Target: Group 2 truncated hemoglobin GlbO, from Actinomycetes.

Target sequence: MEAMEPQQQSFYDAVGGAKTFDAIVSRFYEQVAEDEILRPLYPEKDLSGAEARLRMFLEQYWGGPRTYSEQRGHPRLRMRHMPFRITPIERDAWLRCMHTAVASIDAQTLDDERRRELLAYLEMAAHSLVNSAF

Starting minibinder sequence: PSIDDRVIDAVEDIQQEGVRNGNREEALREIRRLFRQYRPRLSPESRADVERHIDFLAEEVRRERRR

In silico complex, binder last:
């Protein structure tokens, strides 16, 4: 097991850690709950579980706690289970909600370059992330 | 798990560790090597998925090098 280089700030810490990811994911799921395209993709009546899973996944990806792996195991199968059922319309709706959520974070908290990288990742992974949040 | 699942899992693990520890260039090299090795055995969908990961990392590496 390799140790992290000492004192290097992760993306997660640099953008405000848990507070920022909670704000992004909470704002995202507020929109999902009301979105006619996205809501039917979530079979459960209460979205709080999906919200928690996505938050833990993103926190882990960007350098935060490894809670997602510790509690849920590797996300591989969920990220691949539904690629054939996600249409461009659904992917675009997902990204619209995420763009709005990320935009809600001020520039002092999420600087332009890190905002760009975060959005680029979300765009790259949208198809898989829709499924893995379940 | 299928060979596709195993390769995608490896790609995502390599990418995540590279992003987490700031070694995106090393992650990109490893993913490209893995992809070259397994590409003939992957479905078109899995190839596209790996290519999206490569494109993401390649752009981030290019931006880091602009200094």
């Amino acid at each position: 097991m390799e140790a992290m280089e000492p004192q290097q700030q992760s993306f997660y810490d640099a953008v405000g850690g848990a507070k920022t990811f909670d704000a992004i994911v909470s704002r995202f799921y507020e929109q999902v709950a009301e979105d006619e395209i996205l809501r039917p993709l979530y079979p459960e009546k209460d979205l709080s579980g999906a919200e928690a899973r996505l938050r833990m996944f993103l926190e882990q990806y960007w350098g935060g706690p490894r809670t997602y792996s510790e509690q849920r195991g590797h996300p591989r199968l969920r990220m691949r289970h539904m690629p054939f059922r996600i249409t461009p319309i659904e992917r675009d709706a997902w990204l619209r909600c995420m763009h709005t959520a990320v935009a809600s974070i001020d520039a002092q908290t999420l600087d332009d370059e890190r905002r760009r990288e975060l959005l680029a990742y979300l765009e790259m992974a949208a198809h898989s992330l829709v499924n893995s949040a379940f | 798990p299928s060979i596709d699942d195993r390769v995608i899992d490896a790609v995502e693990d390599i990418q995540q560790e590279g992003v987490r520890n700031g070694n995106r260039e090393e992650a990109l090299r490893e993913i490209r090597r893995l992809f070259r090795q397994y590409r003939p055995r992957l479905s078109p969908e899995s190839r596209a998925d790996v290519e999206r990961h490569i494109d993401f990392l390649a752009e981030e590496v290019r931006r880091e090098r602009r200094r």

All structures and binding effects described here were predicted by computation, and none was measured.

## Candidate 1: Gln15His

With Gln15His in the binder's first helix, the modelled interface deteriorated sharply. Gln15 had formed a hydrogen bond with target Tyr61, whereas the histidine variant could not be placed reliably on the target. A rigid imidazole may have been unable to reproduce the reach and geometry of the flexible amide. The starting design remained the running best.

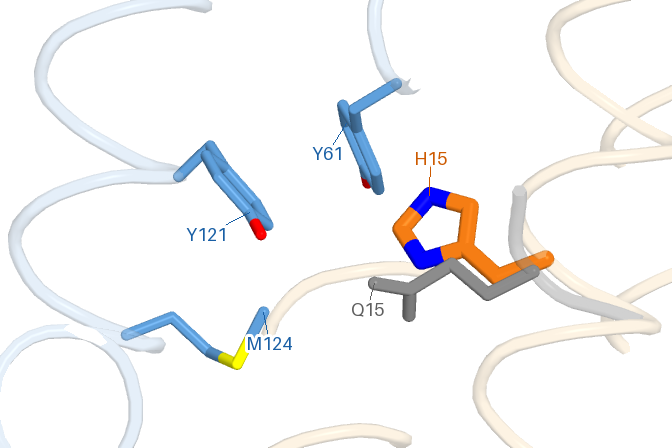
Gln15His laid onto the earlier pose, with the old side chain in gray, the new one in orange, and target Tyr61, Tyr121 and Met124 in blue. Dashes in these pictures mark polar contacts in a single prediction; the description keeps to bonds found in a majority of the models.

## Candidate 2: Val19Ala

Val19Ala, one turn further along, was expected to give a much weaker binder. Val19 had rested against target Tyr61 and Trp62, and no dependable binding arrangement emerged with alanine. Removing the valine's branches probably left this aromatic patch poorly covered.

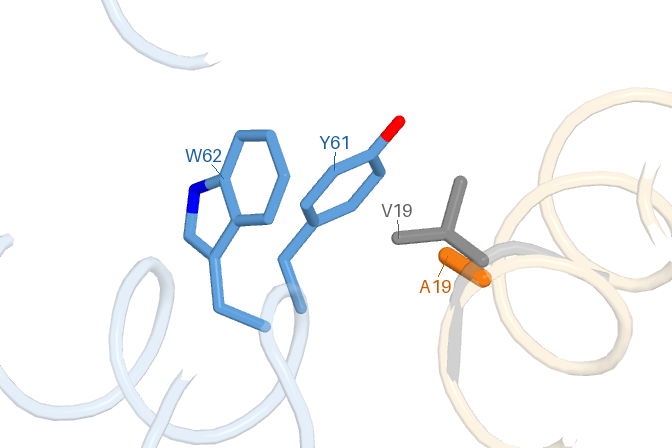
Val19Ala superimposed on the earlier pose, beside target Tyr61 and Trp62.

## Candidate 3: Phe56Val

In the binder's third helix, Phe56Val caused a large deterioration of the modelled interface. The phenyl ring had lain against target Ala120, Tyr121 and Met124, but the variant's position was uncertain. Valine, although hydrophobic, was probably too small to span that surface, and it is also less suited to a helix.

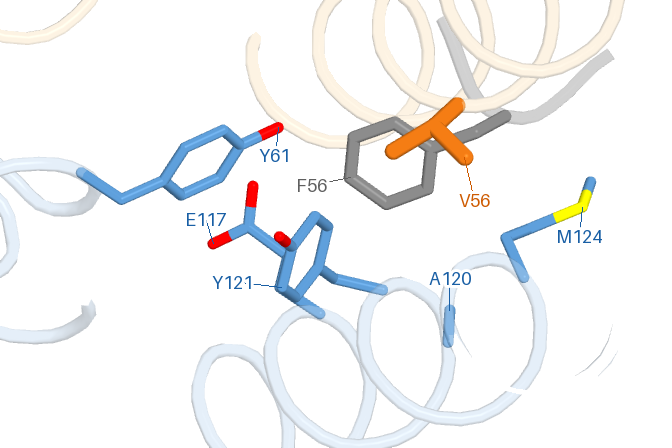
Phe56Val with target Tyr61, Glu117, Ala120, Tyr121 and Met124.

## Candidate 4: Gln16Trp

The first-helix replacement Gln16Trp was expected to make the binder weaker. Gln16 had hydrogen-bonded to target Gln60 while leaning on target Tyr61, and the tryptophan variant found no clear placement. The bulky indole may have fitted poorly where a slim amide could serve both neighbours.

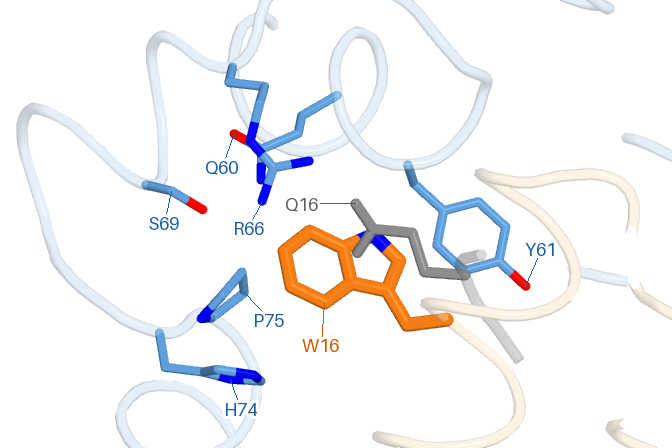
Gln16Trp among target residues including Gln60, Tyr61, Arg66 and His74.

## Candidate 5: Asp4Pro

The modelled interface deteriorated with Asp4Pro, near the beginning of the first helix. Asp4 had no consistent partner on the target, so lost contacts did not explain why the complex became uncertain. Proline restricts the backbone and may have altered how the helix began.

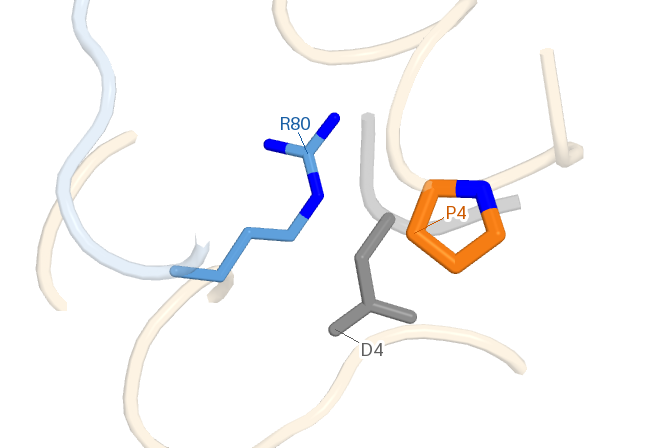
Asp4Pro shown with target Arg80.

## Candidate 6: Arg20Lys

A weaker binder was expected from Arg20Lys, late in the first helix. Arg20 had hydrogen-bonded to the target backbone at Gln60 and Gly64 and lain against target Gly63 and Arg66, despite the latter's like charge. The lysine variant lacked a convincing binding mode, suggesting that this loop called for the flat guanidinium group and its multiple donors, beyond positive charge alone.

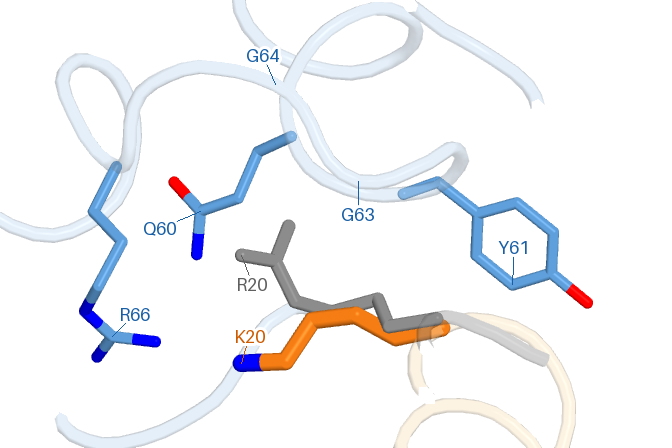
Arg20Lys with target Gln60, Tyr61, Gly63, Gly64 and Arg66.

## Candidate 7: Glu60Asp

Glu60Asp shortened a third-helix side chain, and the modelled interface deteriorated greatly. Glu60 had formed a salt bridge with target Arg116 while sitting near the acidic target residues Glu113 and Glu117, touching the latter. No reliable complex was obtained with aspartate, which kept the charge but may have fallen short of the arginine.

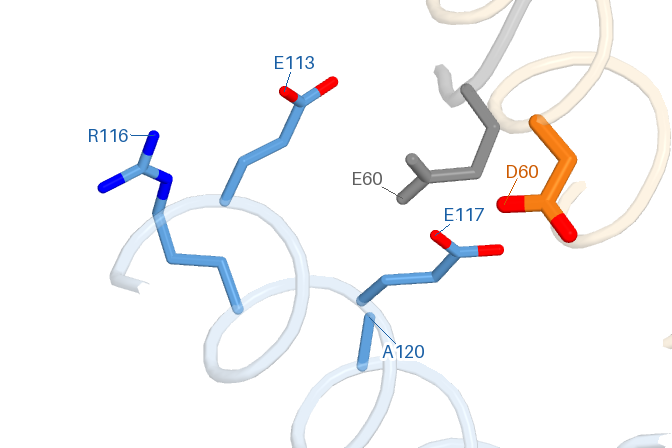
Glu60Asp with target Glu113, Arg116, Glu117 and Ala120.

## Candidate 8: Glu60Lys

Reversing the same charge with Glu60Lys was expected to yield a weaker binder. Lysine could in principle complement target Glu113 and Glu117, but it could not retain the salt bridge to target Arg116, and the variant's placement was unresolved. Partial compensation by those acids might explain why the setback was smaller than with aspartate.

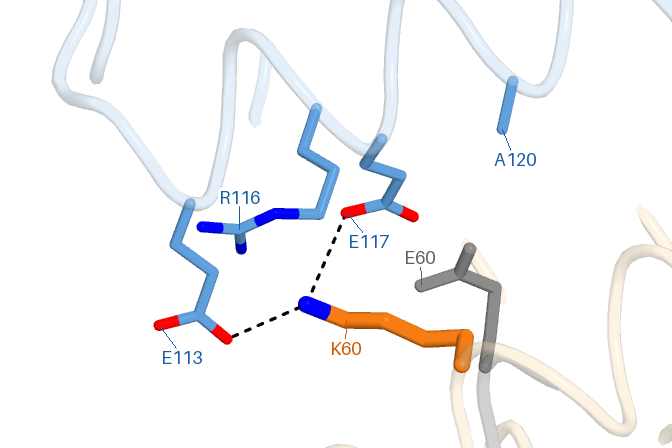
Glu60Lys beside target Glu113, Arg116, Glu117 and Ala120.

## Candidate 9: Glu60Asn

Under the neutral replacement Glu60Asn, the modelled interface deteriorated severely. Asparagine removed the like-charge pairing with the target's acids, but also the charge that engaged target Arg116, and the complex was again ill defined. Both short replacements fared worse than lysine, suggesting that length mattered here alongside charge. The binder kept Glu60.

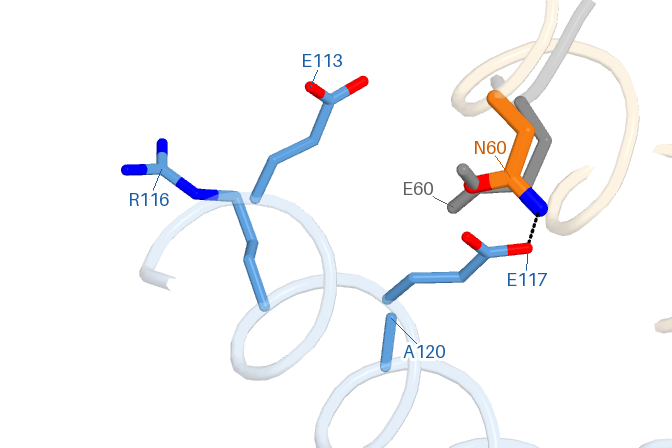
Glu60Asn near target Glu113, Arg116, Glu117 and Ala120.

## Candidate 10: Arg63Lys

The candidate carrying Arg63Lys in the third helix was expected to be a weaker binder. Arg63 had made a salt bridge with target Glu113 and rested against the like-charged target Arg116. With lysine, no trustworthy orientation emerged. Arginines can stack through their planar ends, an arrangement that lysine may have been unable to imitate.

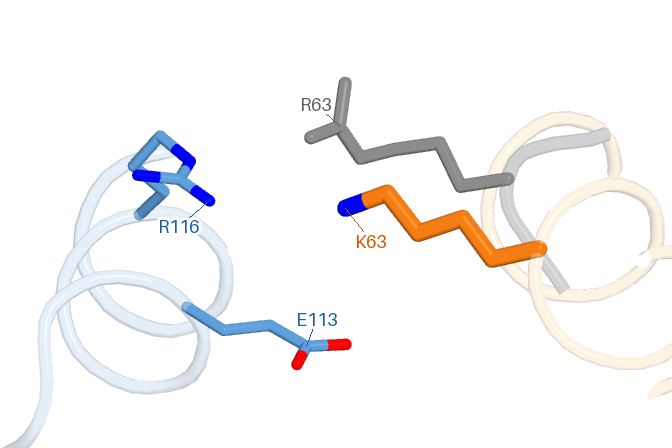
Arg63Lys with target Glu113 and Arg116.

## Candidate 11: Arg52Tyr

Arg52Tyr, also in the third helix, made the modelled interface deteriorate markedly. Arg52 had only grazed target Met124, yet the tyrosine variant could not be positioned with confidence. So faint a contact did not account for so large an effect.

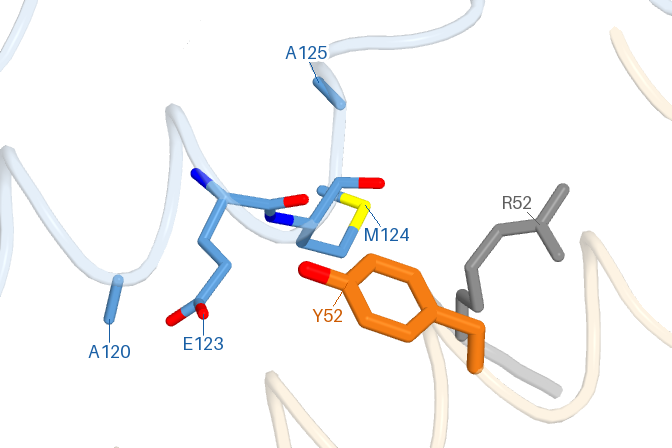
Arg52Tyr overlaid on the earlier pose, with target Ala120, Glu123, Met124 and Ala125.

## Candidate 12: Asp49Val

With Asp49Val in the third helix, the modelled interface improved. Asp49 had merely brushed target Ser128, whereas valine settled against it, perhaps because a small nonpolar group is easier to shield from water than a carboxylate.

Elsewhere, binder Asp13 gained packing and a salt bridge with target Arg76, binder Arg67 paired with target Glu113, and binder Asp9 lost contact with target His74. These distant shifts may also have contributed. Asp49Val was carried forward in the new running best.

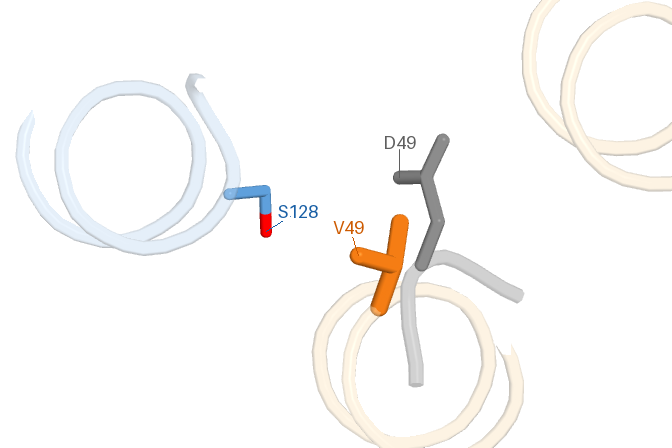
Asp49Val beside target Ser128.

## Candidate 13: Asn21Leu

Adding Asn21Leu at the end of the first helix was expected to give a far weaker binder than the running best. Asn21 had made no persistent target contact, leaving the variant's uncertain placement without a direct explanation. Asparagine often helps terminate helices, so leucine may have disturbed the adjoining turn.

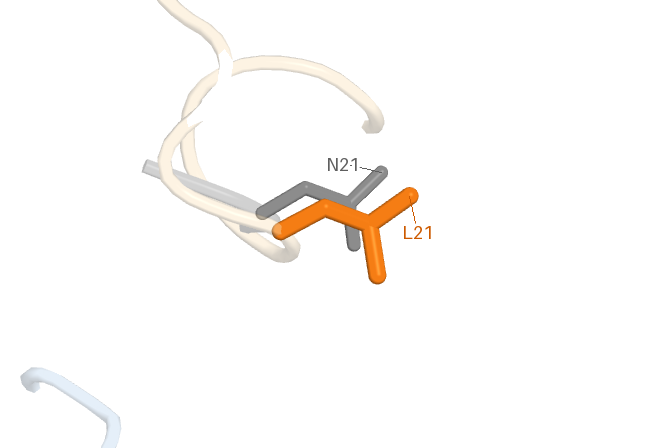
Asn21Leu, with no target residue near enough to be drawn.

## Candidate 14: Pro1Met

The modelled interface deteriorated substantially with Pro1Met at the binder's amino terminus. Neither residue engaged the target consistently. However, binder Asp5 lost its packing and salt bridge with target Arg80, and binder Asp13 no longer rested on target Arg76. The effect was presumably indirect, and these losses need not have caused it.

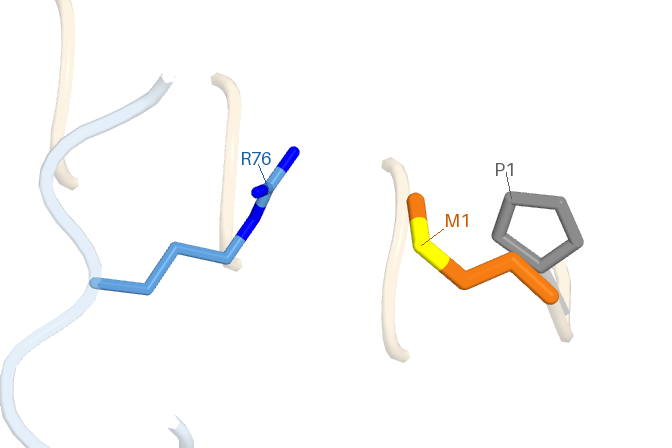
Pro1Met shown with target Arg76.

## Candidate 15: Arg52Tyr with Val49

Arg52Tyr, now made in the binder containing Val49, was expected to produce a much weaker binder. In this running best, Arg52 lay against target His127, while the tyrosine variant had no well-defined position. The matching results in two backgrounds suggested that this site suited a flexible, charged chain better than a rigid aromatic ring.

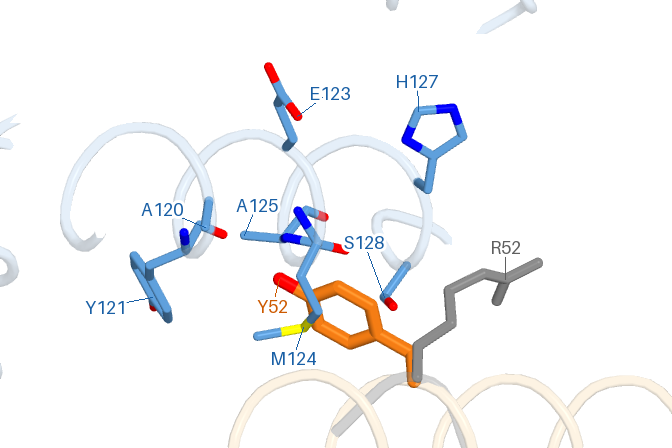
Arg52Tyr laid onto the earlier pose, with target residues including Glu123, Met124, His127 and Ser128.

## Candidate 16: Glu17Lys

Glu17Lys reversed a charge in the first helix, and the modelled interface deteriorated steeply. Glu17 had formed a salt bridge with target Arg66, and no credible arrangement was found for the variant. Lysine probably turned that attraction into repulsion, in a region that already held the positive charge of binder Arg20.

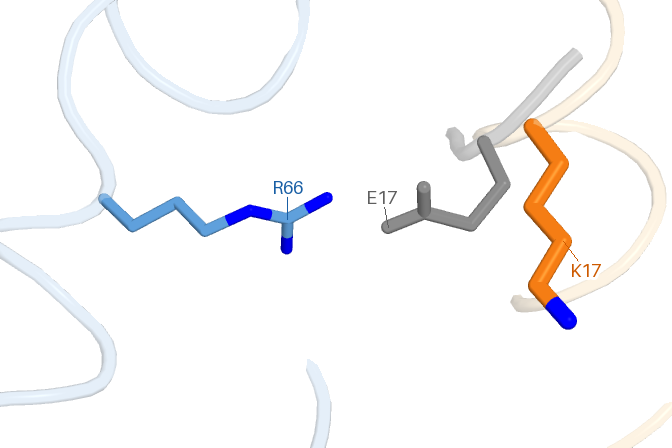
Glu17Lys beside target Arg66.

## Candidate 17: Asp9Asn

The first-helix replacement Asp9Asn was expected to give a stronger binder. In the running best, Asp9 had touched target Arg76 and formed a salt bridge with target Arg80, whereas Asn9 only skimmed target Arg78. Binder Asp5 also lost its packing and salt bridge with target Arg80, and binder Asp13 its packing against target Arg76.

The contacts did not explain the gain, particularly as the same secondary losses had accompanied Pro1Met. A neutral amide may simply have been easier to accommodate. Asp9Asn joined Asp49Val in the running best.

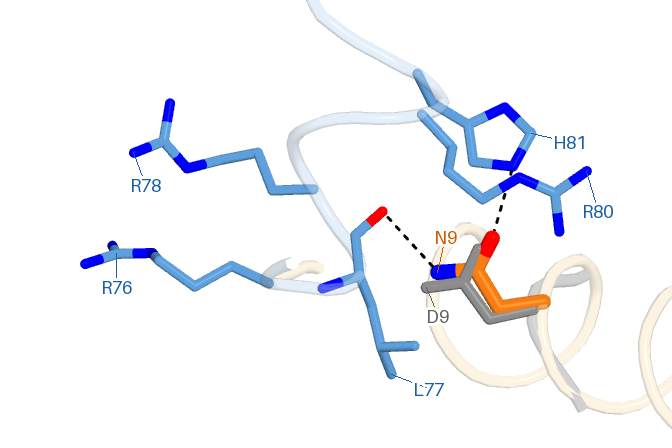
Asp9Asn with target Arg76, Leu77, Arg78, Arg80 and His81.

## Candidate 18: Asp13Glu

Asp13Glu lengthened an acidic side chain in the first helix, and the modelled interface improved greatly. By this stage Asp13 had no stable target partner, while Glu13 made glancing contact with target His74 and Pro75. These light contacts hardly explained the size of the gain, although glutamate's longer reach and greater helical preference may have helped. The replacement was retained.

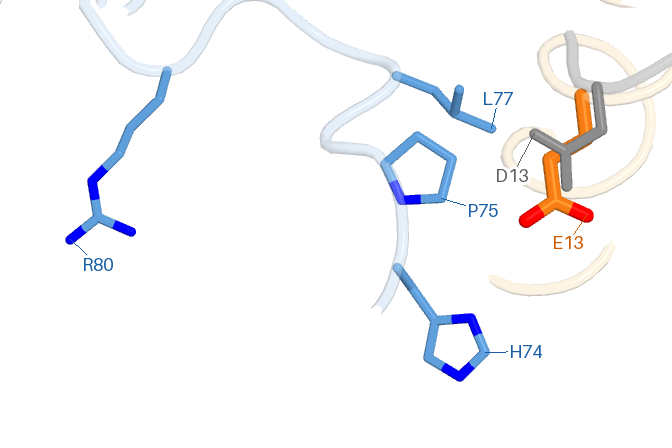
Asp13Glu with target His74, Pro75, Leu77 and Arg80.

## The final design and the target's preferences

The best design overall combined Asp9Asn, Asp13Glu and Asp49Val. Its interface was modelled with confidence, and it was expected to be a much stronger binder than the starting design.

Final sequence: PSIDDRVINAVEEIQQEGVRNGNREEALREIRRLFRQYRPRLSPESRAVVERHIDFLAEEVRRERRR

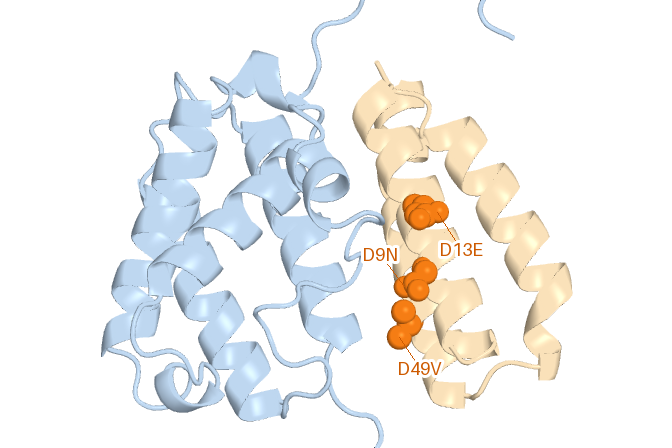
The final complex, with the target in pale blue, the binder in pale orange and the side chains that differ from the start as orange spheres.

On the binder's first helix, the predictions favored Gln15 and Gln16 for hydrogen bonds to target Tyr61 and Gln60, respectively, and hydrophobic Val19 against target Tyr61 and Trp62. They also favored acidic Glu17 opposite target Arg66, and the guanidinium of Arg20 against the target backbone.

On the third helix, they favored aromatic Phe56 across target Ala120, Tyr121 and Met124, with long, charged Glu60 and Arg63 paired to target Arg116 and Glu113, respectively. At the margins, the preferred binder residues were neutral Asn9, which finally rested on target Leu77, the longer acid Glu13 near target His74, nonpolar Val49 at target Ser128, and flexible Arg52 at target His127.

The predictions disfavored shrinking the binder's hydrophobic contacts, shortening Glu60, reversing salt-bridging charges, substituting lysine for Arg20 or Arg63, and introducing the rings tried at positions 15, 16 and 52. Replacements at binder positions 1, 4 and 21 were also unfavorable, so a lack of steady target contact did not make a residue safe to change.